Changing an antibody Fv against an Impact N-terminal domain-containing protein

The target, from the Terrabacteria group, possibly one domain of the full protein: MKLLNTYTLEVKKSKFICYYYEVNTVEEVKNIIESLKKEHKKARHIPYAYKIDQIIKKSDDKEPSGTSGMPILNIIEKNNLNHVLIAVVRYFGGIKLGAGGLIRAYGNAAKEGIKVN

The starting Fv, numbered sequentially along each chain: VH: EVQLQESGPSLVKPSQTLSLTCSVTGDSVINNFWSWIRKFPGNKLEYMGYIMDEDYTGYHPSLKSRISITRDTSKNQYYLQLNSVTTEDTATYYCASFNRGVWGAGTTVTVSS VL: DIVLTQSPATLSVTPGDSVSLSCRASQSVDDFLHWYQQKSHESPRLLIKYTSMLVSGIPSRFSGSGSGTDFTLSINSVETEDFGMYFCQQFHSDPFTFGGGTKLEIK

Co-folded model of the target and the binder:
Amino acid sequence: MKLLNTYTLEVKKSKFICYYYEVNTVEEVKNIIESLKKEHKKARHIPYAYKIDQIIKKSDDKEPSGTSGMPILNIIEKNNLNHVLIAVVRYFGGIKLGAGGLIRAYGNAAKEGIKVN
Amino acid sequence: EVQLQESGPSLVKPSQTLSLTCSVTGDSVINNFWSWIRKFPGNKLEYMGYIMDEDYTGYHPSLKSRISITRDTSKNQYYLQLNSVTTEDTATYYCASFNRGVWGAGTTVTVSS
Amino acid sequence: DIVLTQSPATLSVTPGDSVSLSCRASQSVDDFLHWYQQKSHESPRLLIKYTSMLVSGIPSRFSGSGSGTDFTLSINSVETEDFGMYFCQQFHSDPFTFGGGTKLEIK
Repeated sequence: MKLLNTYTLEVKKSKFICYYYEVNTVEEVKNIIESLKKEHKKARHIPYAYKIDQIIKKSDDKEPSGTSGMPILNIIEKNNLNHVLIAVVRYFGGIKLGAGGLIRAYGNAAKEGIKVN
Repeated sequence: EVQLQESGPSLVKPSQTLSLTCSVTGDSVINNFWSWIRKFPGNKLEYMGYIMDEDYTGYHPSLKSRISITRDTSKNQYYLQLNSVTTEDTATYYCASFNRGVWGAGTTVTVSS
Repeated sequence: DIVLTQSPATLSVTPGDSVSLSCRASQSVDDFLHWYQQKSHESPRLLIKYTSMLVSGIPSRFSGSGSGTDFTLSINSVETEDFGMYFCQQFHSDPFTFGGGTKLEIK
């Protein structure tokens, strides 16, 4: 597994930190998510999506259903990515974003996160 | 498989409150982004609002002063309340699941004296 | 509010024709746009999510394309069961909005 990029987006005081990884196995994904939870103990949400050949998974991680995991997976699929994990760590900033705001924030964090130099 | 069904009155008088129920099967209203959408005569659709986790609601600005969306997790239902209705509120009302793209069958509500 | 303008308002075709339905947004909605079909006496059915992702169970003759402000739903070789209303819906910004619809009818 290899970290390819990180990107931080701030929207209405909420911070969205995208981690873009190359991964080869589901076990690598599990280990990365566990490591991110340890590093970001105070984060309320770490939504993610990954694709490893025919294995496609997404998680909203207690964000409202469809507002985070699916926007992230959309970025993987629209860019024809494979053997990747995109995880976005959210720190709540005190201002709720609504459904459109969440969808845009997670999608944009993922979209910028995959821009590797 | 998720199914949604609207229920409530088909006729409401002007100035009264319209109250509708959406019954959900195959999913829990707790996990959730649940919507009310209406279709006016002439086929114009309006996204009225939604309820999501921790009872956060988002309402169409034109309805904000008179709309309320709530839920009852023990009954697996969510609700629309629209106060002070006029004949312009005559429409078919749908409940819908945003992330699944599934809509109820719709219920036609006429606002008339 | 983001206005979605659908054209044409009505499209009359013979089964077997291929058609394109337009949805134009008043400002960019990125790819956060759904397409719905509504037949007479039925509830809307989601056809395409995120501009171009075909929903499971929807025939492959349906496809979606576009981005930003210009979006197209294409039906390759229209079948008799395809006649009805088609709506685009944006979920980029609150409030979410729908287009005015295109009626696909038999010539």

None of these binders has been made or tested, so all structures and outcomes are computed predictions.

1. Problem: Could light-chain S93D weaken the predicted interaction with the target? Solution: Unlikely; it should stay similar. In CDR-L3, Ser93 only grazes target Arg104, whereas Asp93 forms a salt bridge with it. The charge pairing may repay little more than the cost of stripping water from both groups. The starting design remains the incumbent, the best so far, on which the next variant is built.

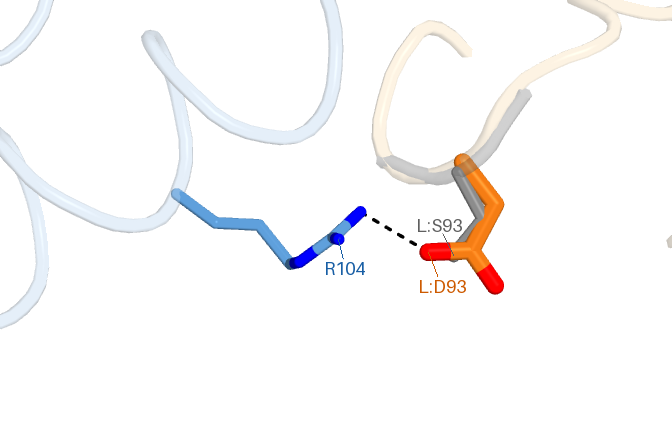
Light-chain S93D beside target Arg104, with the old side chain in gray, the new one in orange and target residues in blue. Dashes in these pictures mark polar contacts in a single prediction; only those that persist from model to model count as bonds in the text.

2. Problem: Estimate whether heavy-chain Y56F improves, impairs or maintains binding. Solution: It likely maintains binding. Tyr56 in CDR-H2 lies against target loop residues Lys96 and Gly98. Phe56 keeps these contacts and also touches target Leu97, which suggests that the ring matters more here than the hydroxyl. The incumbent keeps Tyr56.

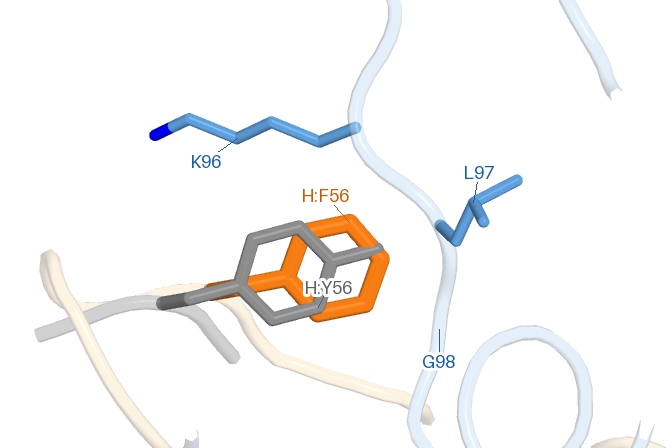
Heavy-chain Y56F with target Lys96, Leu97 and Gly98.

3. Problem: Relative to the incumbent, is the heavy-chain F33L variant predicted to be a tighter or a looser binder? Solution: Tighter, by prediction. Phe33 in CDR-H1 rests against target Thr67 and Ala99, while Leu33 retains only Ala99. Losing a contact does not explain the gain, though a smaller nonpolar side chain may fit more comfortably between the target's loop and helix. F33L is carried forward.

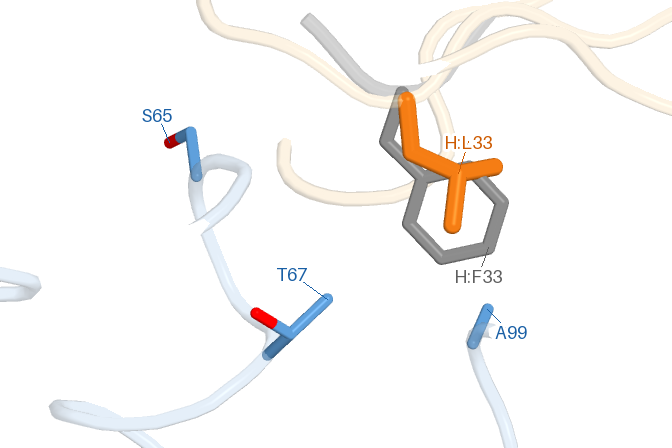
Heavy-chain F33L with target Ser65, Thr67 and Ala99.

4. Problem: Say whether light-chain F96N is expected to hurt or help binding. Solution: It is predicted to hurt badly. Phe96 in CDR-L3 covers Ala99 and Gly100 in a target helix, but Asn96 makes no lasting contact with the target. These small target residues offer a surface that a broad ring can lie on, and a short polar amide probably leaves it uncovered. New packing between light-chain Asp31 and target Lys78 does not compensate, and Phe96 stays.

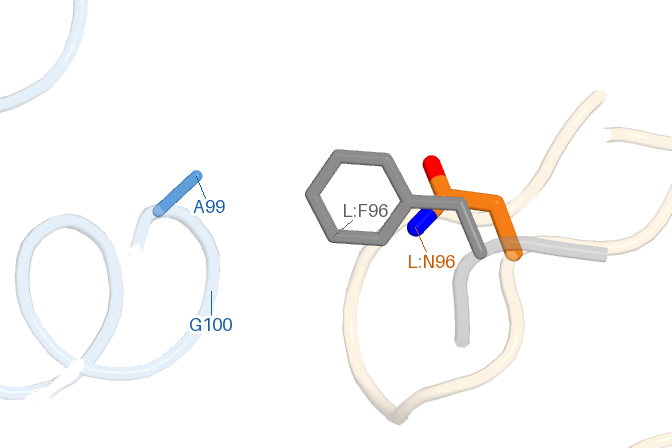
Light-chain F96N with target Ala99 and Gly100.

5. Problem: Rate heavy-chain F98Y for predicted binding: helps, hurts or neutral? Solution: It likely hurts. At this CDR-H3 position, both Phe98 and Tyr98 press against target Ile103, so the contacts do not account for the difference. One possibility is that the added hydroxyl sits in a nonpolar space without a good hydrogen-bond partner. The incumbent retains Phe98.

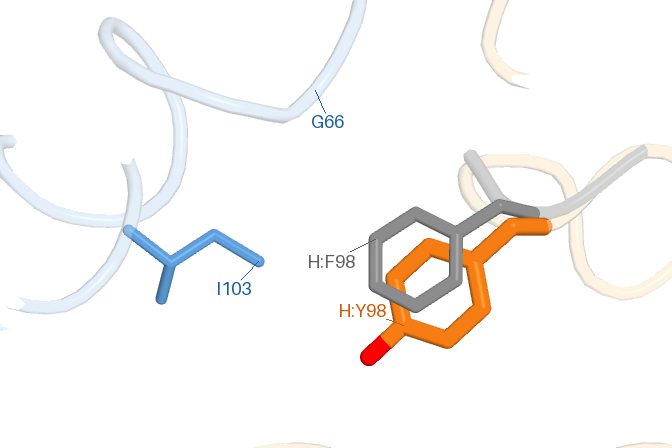
Heavy-chain F98Y with target Gly66 and Ile103.

6. Problem: Could light-chain F32M weaken the predicted interaction with the target? Solution: Unlikely; it should be about as strong. Phe32 in CDR-L1 leans on Ile103 and Arg104 of the target helix, and Met32 does the same. A flexible nonpolar side chain can apparently supply this packing about as well as the phenyl ring. The change is not adopted.

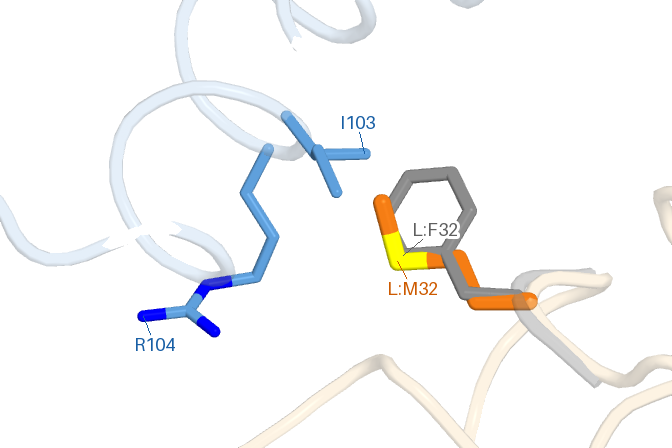
Light-chain F32M with target Ile103 and Arg104.

7. Problem: Estimate whether heavy-chain L33H improves, impairs or maintains binding. Solution: It likely impairs binding. Leu33 sits against target Ala99, whereas His33 merely brushes target Ser65 and Ala99. Heavy-chain Asn99 also loses its packing against target Gly66. Since leucine fares better than both phenylalanine and histidine, this site seems to prefer a compact aliphatic group to a rigid ring. Leu33 stays.

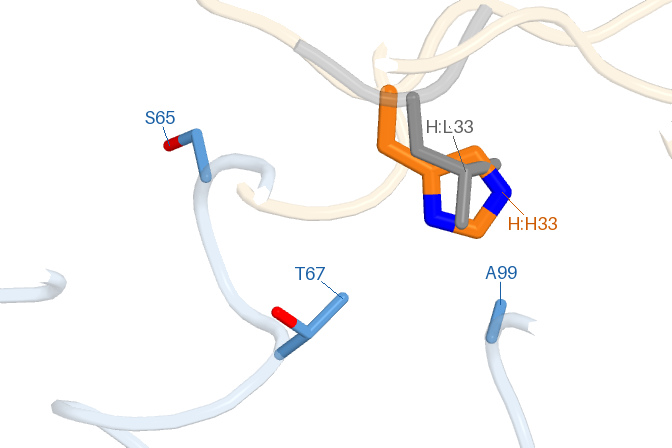
Heavy-chain L33H with target Ser65, Thr67 and Ala99.

8. Problem: Relative to the incumbent, is the heavy-chain Y56L variant predicted to be a tighter or a looser binder? Solution: Much looser, by prediction. Tyr56 spans target Lys96 and Gly98, but Leu56 reaches only Lys96. The salt bridge from heavy-chain Glu54 to target Lys96 disappears, as does the hydrogen bond from the light-chain Tyr50 backbone to target Lys78. Phenylalanine is tolerated here, so the likely requirement is a flat aromatic face along the target loop. Tyr56 is kept.

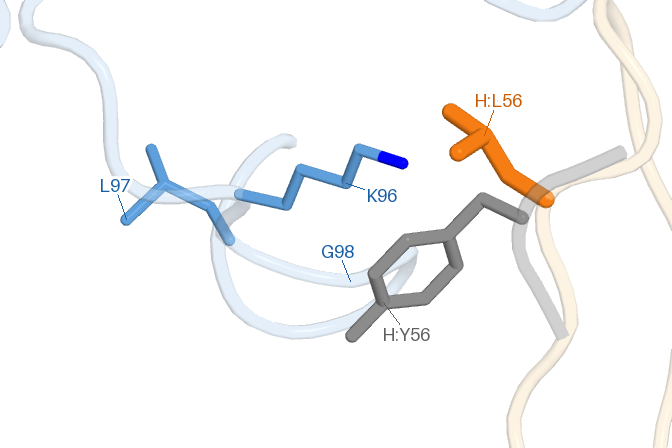
Heavy-chain Y56L with target Lys96, Leu97 and Gly98.

9. Problem: Say whether light-chain F96V is expected to hurt or help binding. Solution: It is predicted to hurt severely. Val96 gives up the hold that Phe96 has on target Ala99 and Gly100 and finds no stable replacement. Light-chain Asp31 gains packing against target Lys78, but heavy-chain Asn99 loses its hydrogen bond to target Ser65 and its packing along Ser65 and Gly66. Like asparagine, valine is probably too short, so nonpolar character alone seems insufficient. Phe96 remains.

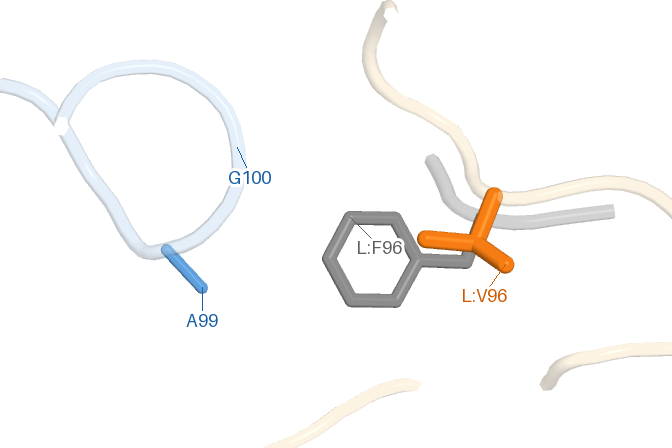
Light-chain F96V with target Ala99 and Gly100.

10. Problem: Rate heavy-chain Y50K for predicted binding: helps, hurts or neutral? Solution: It likely hurts a great deal. Tyr50 in CDR-H2 both rests on target Ala99 and hydrogen-bonds to its backbone. With Lys50, the complex cannot be modelled reliably, so there are no new contacts to interpret. A flexible, charged side chain is plausibly a poor substitute for a ring that holds a hydroxyl in position. The incumbent is unchanged.

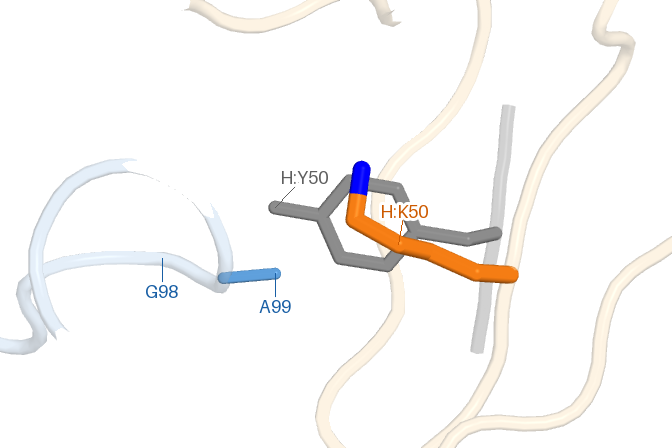
Heavy-chain Y50K with target Gly98 and Ala99.

11. Problem: Could heavy-chain Y50V weaken the predicted interaction with the target? Solution: Yes, it likely weakens it greatly. Val50 loses both the packing and the hydrogen bond at target Ala99 and has no persistent target contact. Heavy-chain Leu33 shifts from target Ala99 to Thr67, and the heavy-chain Glu54 salt bridge to target Lys96 breaks. Target Ser65 trades a hydrogen bond with heavy-chain Asn32 for one with the heavy-chain Asn31 backbone. Together with the lysine result, this suggests that tyrosine's ring and hydroxyl help seat the neighboring residues. Tyr50 stays.

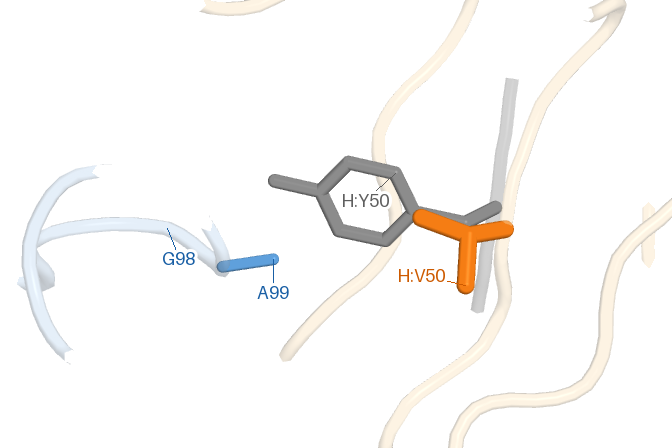
Heavy-chain Y50V with target Gly98 and Ala99.

12. Problem: Estimate whether light-chain F32Y improves, impairs or maintains binding. Solution: It likely improves binding. Tyr32 lies against target Ile103 and Arg104 just as Phe32 does, and the new hydrogen bond appears elsewhere, between light-chain Asp94 and the backbone of target Gly100. Methionine preserves the same packing without a gain, so the benefit may be indirect, perhaps a small adjustment in how CDR-L3 meets the helix. F32Y joins F33L in the incumbent.

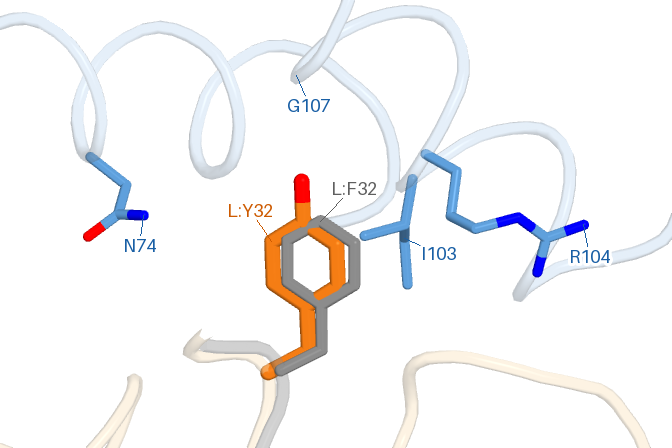
Light-chain F32Y with target Asn74, Ile103, Arg104 and Gly107.

13. Problem: Relative to the incumbent, is the light-chain H92D variant predicted to be a tighter or a looser binder? Solution: Far looser, by prediction. His92 in CDR-L3 contacts target Arg104 through packing and a hydrogen bond from its own backbone. Asp92 keeps both and adds a salt bridge, while light-chain Asp30 gains salt bridges to target Lys78 and Lys111. However, the light-chain Tyr50 backbone loses its hydrogen bond to target Lys78, and light-chain Asp94 loses its bond to target Gly100. The contacts do not fully explain so large a drop, but another acid among the nearby aspartates may unsettle the light-chain loops. His92 is retained.

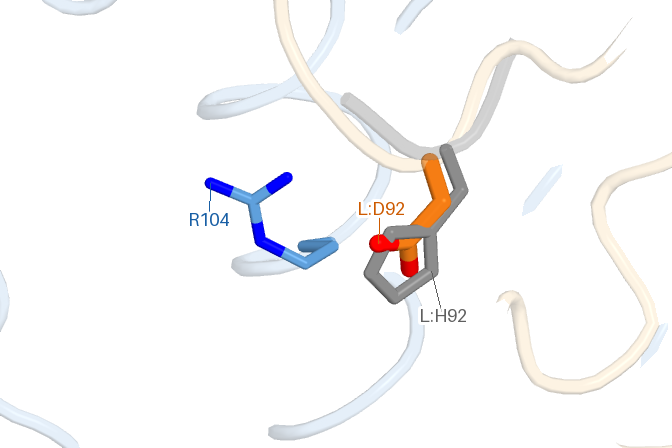
Light-chain H92D with target Arg104.

14. Problem: Say whether heavy-chain D53N is expected to hurt or help binding. Solution: It is predicted to help. Asp53 in CDR-H2 touches target Pro64, and Asn53 keeps that contact while adding a hydrogen bond to the backbone of target Lys62. An amide can donate to a backbone carbonyl, which a carboxylate cannot, and removing negative charge near target Glu63 may also contribute. Target Ser65 gains a hydrogen bond with the heavy-chain Asn31 backbone and loses one with heavy-chain Asn99. D53N is carried forward.

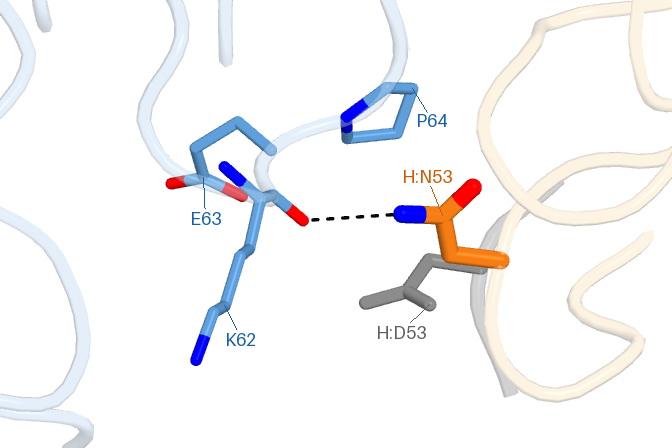
Heavy-chain D53N with target Lys62, Glu63 and Pro64.

15. Problem: Rate light-chain F96Y for predicted binding: helps, hurts or neutral? Solution: It likely hurts. Tyr96 hydrogen-bonds to the backbone of target Gly100 but lacks the packing of Phe96 against target Ala99 and Gly100. Heavy-chain Asn99 switches its hydrogen bond from the target Gly66 backbone to Ser65, the heavy-chain Asn31 backbone loses a bond to target Ser65, and heavy-chain Met52 parts from target Leu102. The penalty is milder than with asparagine or valine, which suggests that a ring is useful but the hydroxyl displaces it. Phe96 stays.

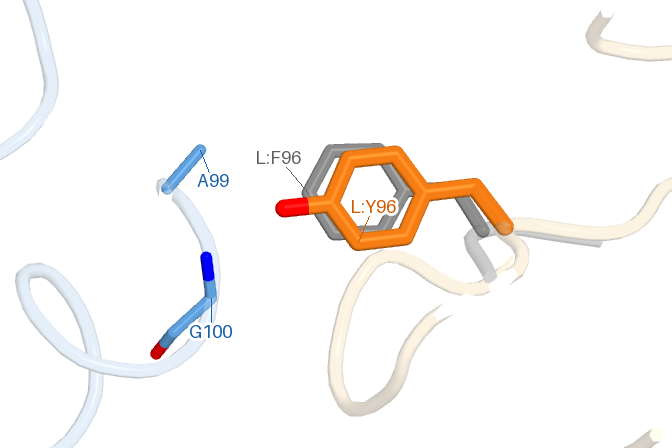
Light-chain F96Y with target Ala99 and Gly100.

The best design overall combines heavy-chain F33L+D53N with light-chain F32Y. It is predicted to bind far better than the starting Fv, and its interface is modelled with confidence.

Its sequence: VH: EVQLQESGPSLVKPSQTLSLTCSVTGDSVINNLWSWIRKFPGNKLEYMGYIMNEDYTGYHPSLKSRISITRDTSKNQYYLQLNSVTTEDTATYYCASFNRGVWGAGTTVTVSS VL: DIVLTQSPATLSVTPGDSVSLSCRASQSVDDYLHWYQQKSHESPRLLIKYTSMLVSGIPSRFSGSGSGTDFTLSINSVETEDFGMYFCQQFHSDPFTFGGGTKLEIK

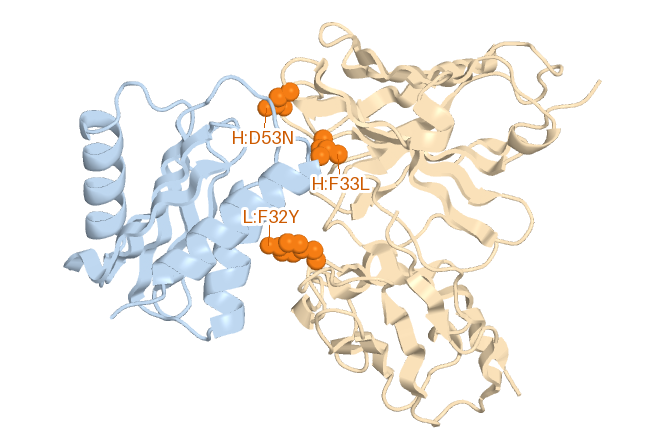
The whole final complex, with the target in pale blue, the binder in pale orange and side chains that differ from the start as orange spheres.

Against this target, the predictions favor close-fitting rings around the stretch from target Lys96 to Arg104. Heavy-chain Tyr50 engages target Ala99, light-chain Phe96 covers target Ala99 and Gly100, and heavy-chain position 56 needs an aromatic residue, tyrosine or phenylalanine, along target Lys96 to Gly98. At target Ile103 and Arg104, the favored partners are heavy-chain Phe98 and light-chain Tyr32 and His92. Heavy-chain position 33 does best with the smaller, nonpolar leucine.

The target loop from Lys62 to Gly66 appears to suit neutral hydrogen-bonding groups, notably heavy-chain Asn53. Light-chain Asp31, Tyr50 and Met53 hold the target helix from Met70 to Lys78, and heavy-chain Glu54 pairs with target Arg44 and Lys96, although no variant tests these binder positions.

The predictions argue against replacing the rings at heavy-chain 50 and 56 or light-chain 96 with nonaromatic side chains, and against adding a hydroxyl at heavy-chain 98 or light-chain 96. They also discourage adding acids just to pair with target Arg104: despite forming a salt bridge, aspartate brings no predicted gain at light-chain 93 and a large predicted loss at light-chain 92.